Engineer: The target is a bacterial flavodoxin-like fold domain-containing protein.

Target sequence: MVTVLVVQSHPSEKSFNEAILTRVISHLDTARTDTTLIRLGKEKTILDTNIKKPDSIIFIYPTWWGGYPASFLEWVNLVLTTQNDLFVNVKSILSITTHGSSKLVNLVQGEWGRAYTKRKIATVCHTDVKLKWVSLYKIDRRADSELEEFLQAIGTELDRAIKN

Starting minibinder: MSELDGIPLNPKNPEEFIEAIRKAFEIFLKHTKDFLDPSFIEKQRELYEKLVRELRETGKIEKVEEVLSELRESFEKELN

A model of the two together, with the target as the first chain:
Amino acid sequence: MVTVLVVQSHPSEKSFNEAILTRVISHLDTARTDTTLIRLGKEKTILDTNIKKPDSIIFIYPTWWGGYPASFLEWVNLVLTTQNDLFVNVKSILSITTHGSSKLVNLVQGEWGRAYTKRKIATVCHTDVKLKWVSLYKIDRRADSELEEFLQAIGTELDRAIKN
Amino acid sequence: MSELDGIPLNPKNPEEFIEAIRKAFEIFLKHTKDFLDPSFIEKQRELYEKLVRELRETGKIEKVEEVLSELRESFEKELN
């Protein structure tokens, strides 16, 4: 049974970010994974020391200036400084990101979240860790069919993330 | 949302885009300076300033895209 940690930042009951979470959780439940969900909000982040070490991580967040929202960065920094062995078995990190802006604007912002993930998180993961991003740009301008296509594309990447 | 959202890459509003470019680099530097190579960070600074100069002096979108390609290639080389 694959152990999965899902971390969602900036949840809103009616946002597409929540729709992504719903699809991810439903998919993982159907795949019969051992899943832990962490939802990060405006409240001060408190690290749970009893989280089961995952084999796979799924990050869900709206991108802020090329990277993580503040609550996400706070959580990651807390884990890395106080419990960095949490990630030791992680062989897959799937980042599902949304952007209000275009892909070109994302390039101007420098993608520091990718740099941080590769250099600060992946380095404390399993040696074989694979990193993948699935991103939706211009989210406020998408037709419902485009949103559903994105949700379906996530299913394929989830299957890859939990293999082996 | 990004402050750059909806700002077109054209000569009508170059100063808004220039300020966003500079802000983007400062945020990038803030979050990466402790773990990326200082020589790479200096190269990226030079490329961001080149982007600002090309936009301000020429207003040509194709020159902006060329510099962004250099930025991306340099970034991928550093990470990989």

Analyst: All structures and binding effects here are model predictions, not experimental findings.

Engineer: What do the binder loop mutations G6E and N10D do?

Analyst: The variant ranks far lower. Neither original residue has a steady target contact, and the variant has no reliable pose, so contacts cannot explain the drop.

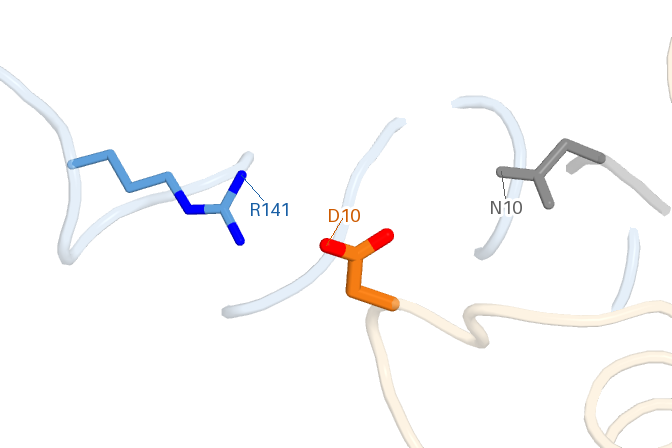
N10D overlaid on the parent's pose near target R141, with the old side chain gray, the new orange and target residues blue. Throughout, dashed lines are the polar contacts of just the one model drawn; the text counts only contacts that most of the models share.

Engineer: What about L9V in that loop, with A24M in helix 1?

Analyst: They are predicted to impair binding severely, leaving no dependable pose. Binder L9 originally rests on target L104, and A24 against target W65, V108 and Q109. Valine may fall short, or methionine may crowd alanine's niche.

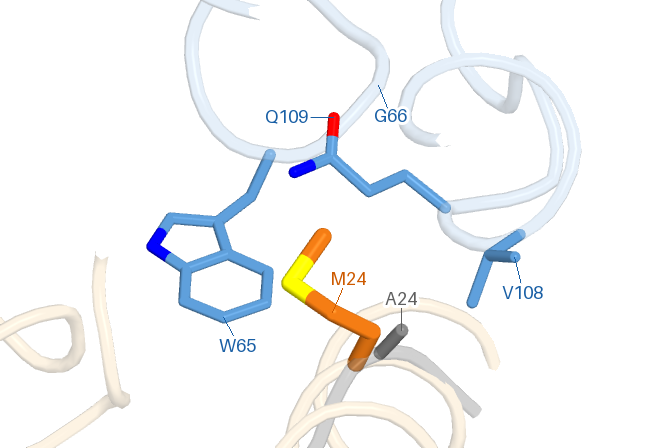
A24M overlaid on the parent's pose near target W65, V108 and Q109.

Engineer: And loop mutation D5F with R72P in helix 3?

Analyst: This pair underperforms badly in silico, with no convincing placement. Binder D5 has no steady contact, while R72 lies against target L107. Proline lacks a backbone amide hydrogen and may disrupt the helix.

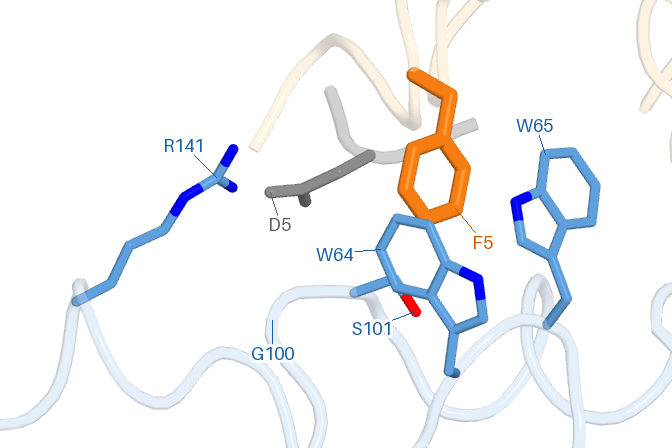
D5F overlaid on the parent's pose near target W64, W65 and R141.

Engineer: How do E3I, near the N-terminus, and H31L, in helix 1, fare?

Analyst: Predicted binding is much weaker, and the pose is uncertain. Binder E3 only grazes target W65, but H31 leans on target W112, which may prefer a flat ring to leucine.

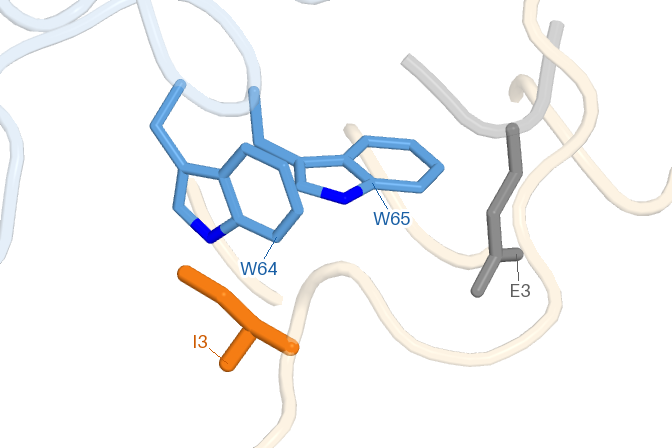
E3I overlaid on the parent's pose near target W64 and W65.

Engineer: Suppose A24M comes with D5Y instead?

Analyst: It ranks far lower, again without a credible pose. Both variants with methionine at binder position 24 fare poorly, suggesting little room beside target W65 and V108, though neither isolates it.

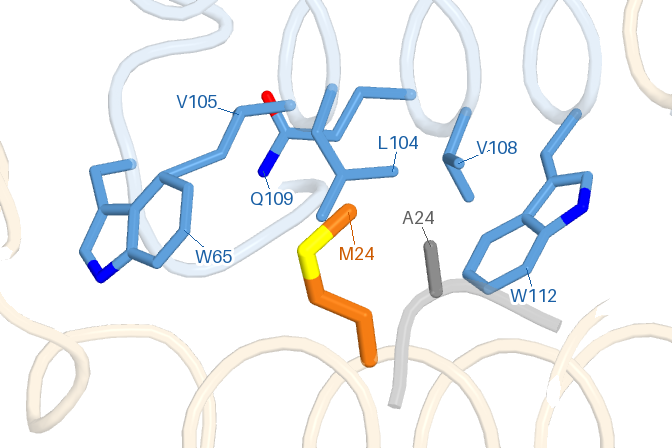
A24M near target W65, V108, Q109 and W112.

Engineer: What happens with I27T and F28M in helix 1?

Analyst: Predicted binding suffers greatly, and no clear pose emerges. In the parent sequence, I27 contacts target W65 and W112, and F28 covers target G110 and W112. Adding a hydroxyl and removing a ring may spoil this nonpolar packing.

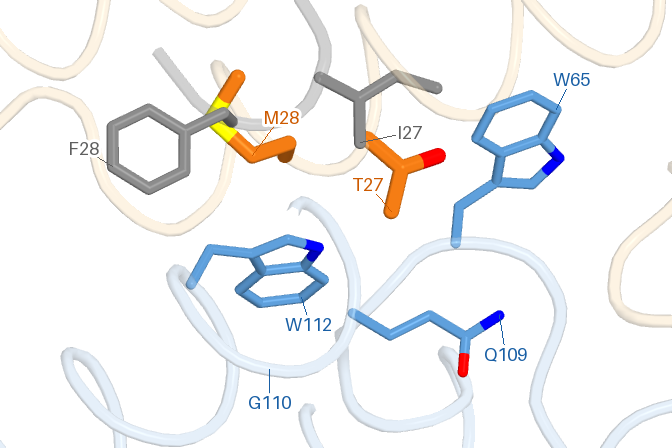
I27T and F28M near target W65, G110 and W112.

Engineer: And K23I with T32V, in the same helix?

Analyst: They underperform by a wide margin in silico. Binder positions 23 and 32 still meet target W65 and W112, respectively. Binder L79 loses its backbone hydrogen bond to target K118, but contacts appear elsewhere, including binder F17 on target L104, so the cause is unclear.

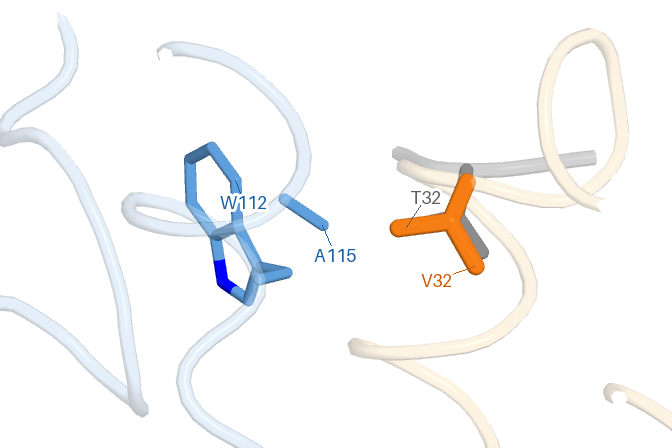
T32V near target W112 and A115.

Engineer: What about I27L with F35L, in the loop after helix 1?

Analyst: The variant is predicted to bind far more weakly. Binder L27 keeps target W65 but loses W112. Binder F35 originally spans target A115, Y116, R119 and K120; leucine gives up A115, although it gains a backbone hydrogen bond to R119. Side-chain shape may matter beyond hydrophobicity.

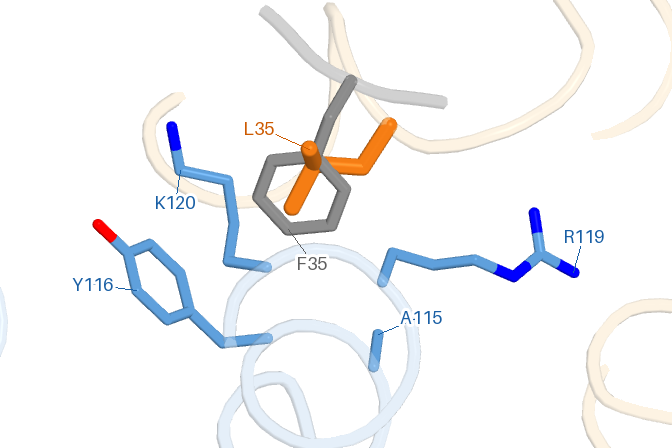
F35L near target A115, Y116, R119 and K120.

Engineer: How does L9T with T32E compare?

Analyst: It ranks much lower and has no trustworthy pose. Binder L9 on target L104 becomes smaller and polar, while T32 on target W112 becomes charged. Either could disfavor packing.

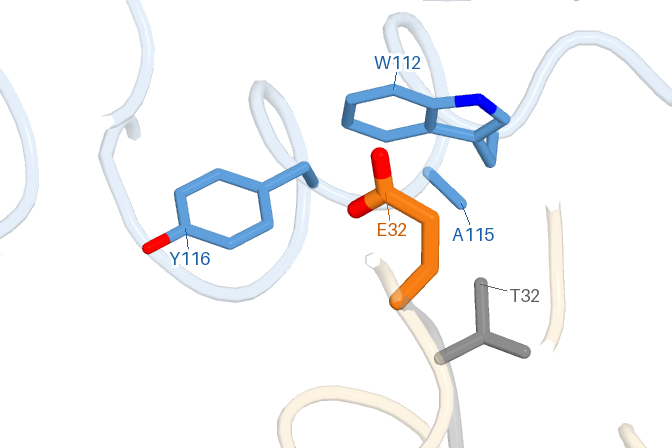
T32E overlaid on the parent's pose near target W112, A115 and Y116.

Engineer: And E3Q with L79M, at opposite ends of the binder?

Analyst: These are predicted to impair binding sharply. Position 3 loses its faint touch on target W65. Binder M79 keeps target A115 and the hydrogen bond to K118, but packs against K118 instead of R114. The pose moves and binder L68 leaves target V108, so the cost may be distributed.

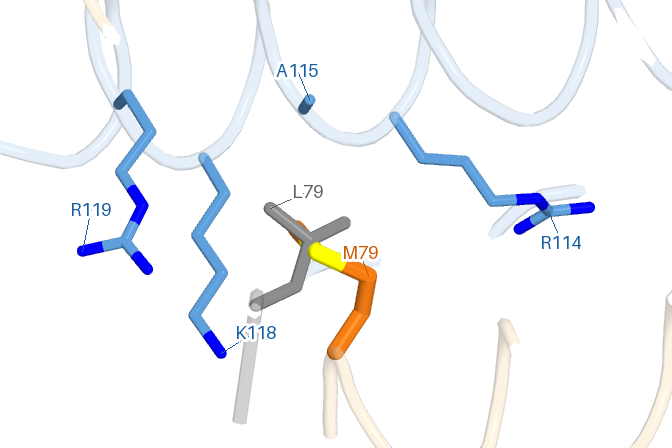
L79M near target R114, A115 and K118.

Engineer: What does N10D do with K63A in helix 3?

Analyst: This pair outperforms the parent sequence in silico and replaces it. Neither position has a steady target contact before or after. Binder I61 gains target L104 while L68 loses target V108. Any benefit is presumably indirect, and neither mutation can be credited alone.

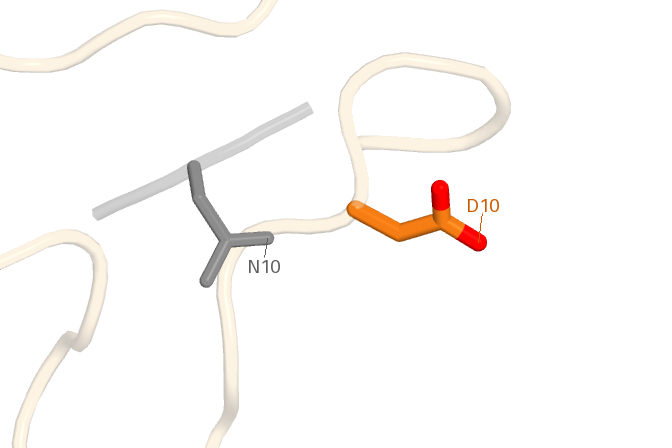
N10D, with the old binder overlaid on the new pose and no target residue close enough to draw.

Engineer: On that parent sequence, what about G6E and F35M?

Analyst: The ranking falls steeply. Binder E6 brushes target W64 and W65, and M35 keeps phenylalanine's partners, target A115, Y116, R119 and K120. However, the pose shifts and binder L4 loses target V105.

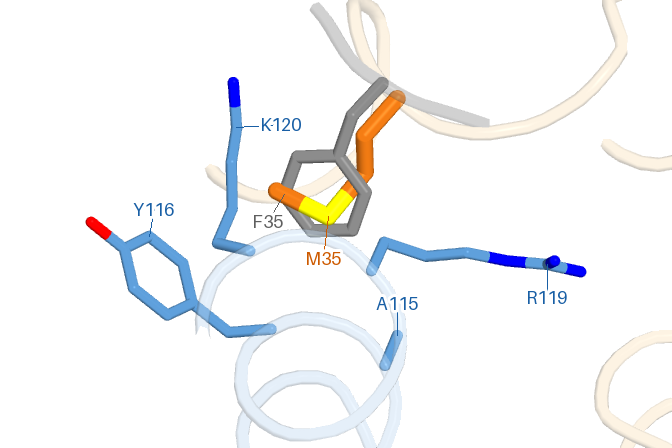
F35M near target A115, Y116, R119 and K120.

Engineer: And F35M with K77E in helix 3?

Analyst: Much weaker binding is predicted. Position 77 has no steady contact either way. Binder M35 keeps its partners and adds a backbone hydrogen bond to target R119, but the binder shifts, losing its L4 contact with target V105 and its I61 contact with target L104, while L68 regains target V108.

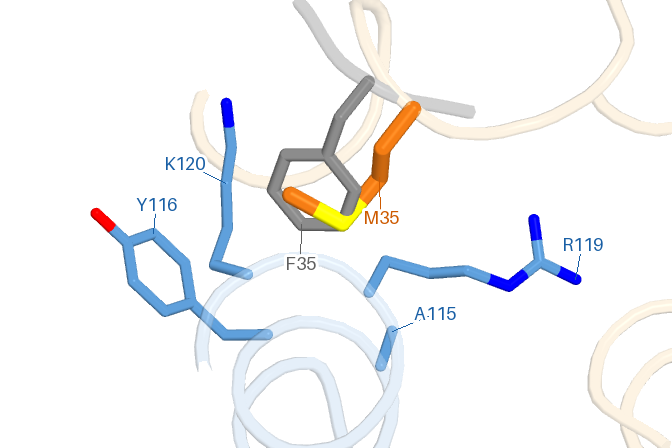
F35M beside target A115, Y116, R119 and K120.

Engineer: What if F35M accompanies E54L in helix 2?

Analyst: That ranks lower, though less drastically. Neither residue at position 54 steadily touches the target. Binder M35 again holds its partners and hydrogen-bonds to target R119, while binder I61 loses target L104.

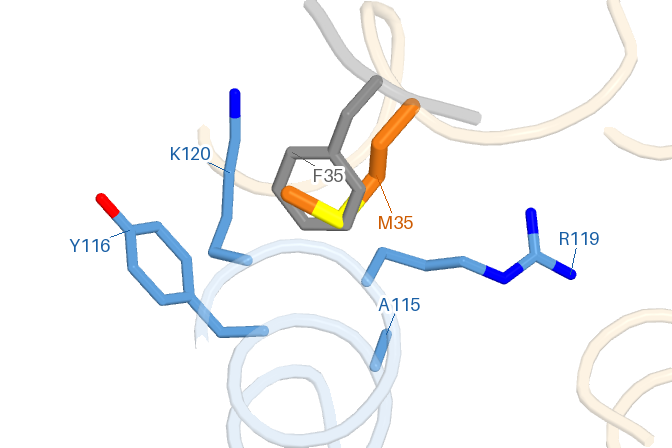
F35M with target A115, Y116, R119 and K120.

Engineer: And F35M with E65K in binder helix 3?

Analyst: It underperforms heavily in silico. Binder K65, like the glutamate, has no steady contact, and binder M35 and F75 both lose target A115. Every replacement of F35 ranks lower, suggesting its broad, rigid ring suits this patch, although each comes with another mutation.

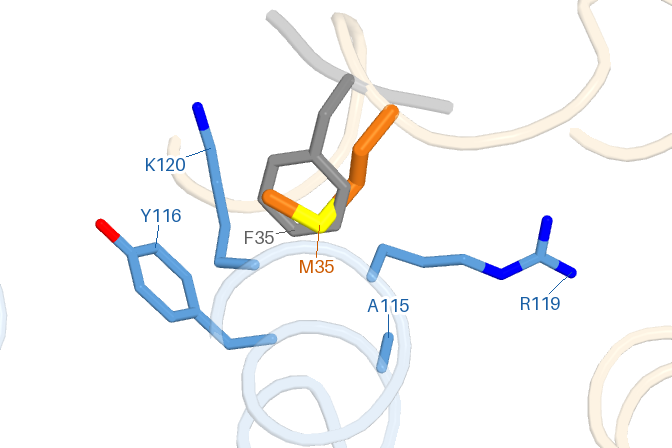
F35M among target A115, Y116, R119 and K120.

Engineer: What about E65K with L51M in helix 2?

Analyst: They are predicted to improve binding and are carried forward. Neither position has a steady contact beforehand. Now binder K65 lies against target L104, plausibly through its long aliphatic stem, M51 skims target V108, and binder L68 regains V108. Better coverage of this hydrophobic patch may explain the gain, though neither mutation is isolated.

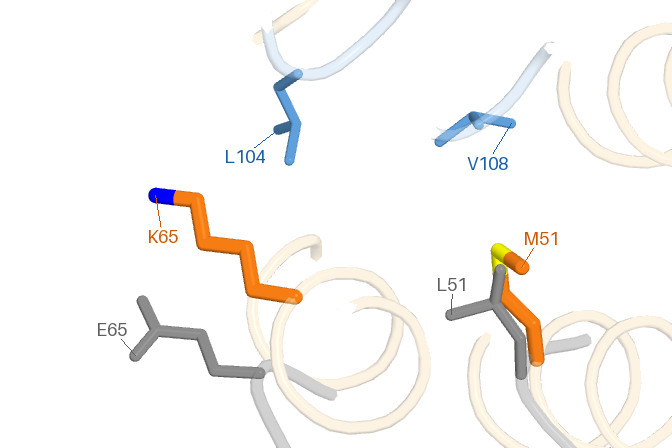
E65K and L51M near target L104 and V108.

Engineer: Which design is best overall, and what does this target want?

Analyst: The best carries N10D, L51M, K63A and E65K, ranks above the start and has a confidently predicted interface.

Final sequence: MSELDGIPLDPKNPEEFIEAIRKAFEIFLKHTKDFLDPSFIEKQRELYEKMVRELRETGKIEAVKEVLSELRESFEKELN

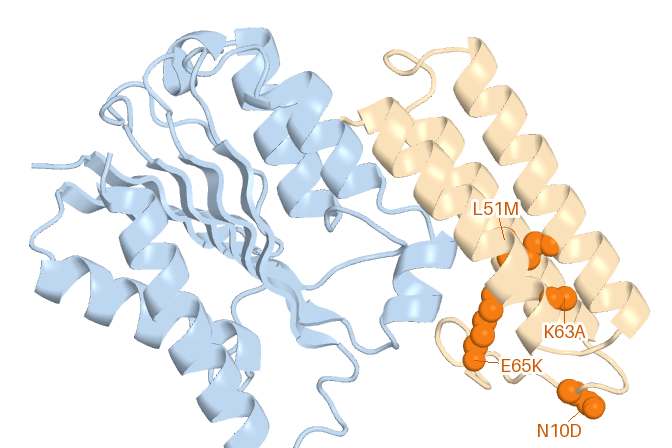
The final complex, target pale blue and binder pale orange, with side chains that differ from the start as orange spheres.

Analyst: The predictions favor retaining binder helix 1's fit around target W65 and W112: small A24, branched I27, the rings of F28 and H31, and K23 and T32 alongside. They also favor aromatic binder F35 across target A115, Y116, R119 and K120, with F75 and L79 packing near target R114 and A115.

Target L104 and V108 appear to suit aliphatic contact from binder K65 and L68, while binder Y48 hydrogen-bonds to V108's backbone. Binder E76, E78 and R72 form salt bridges with target R114, R119 and E111, respectively, though E76 and R72 also sit near like charges.

Since all mutations come in pairs, the cautions are inferences: avoid bulk at binder position 24, proline in helix 3, new polar groups against target W112, and loss of the F35 ring. The predictions favor preserving this core and adjusting positions around it.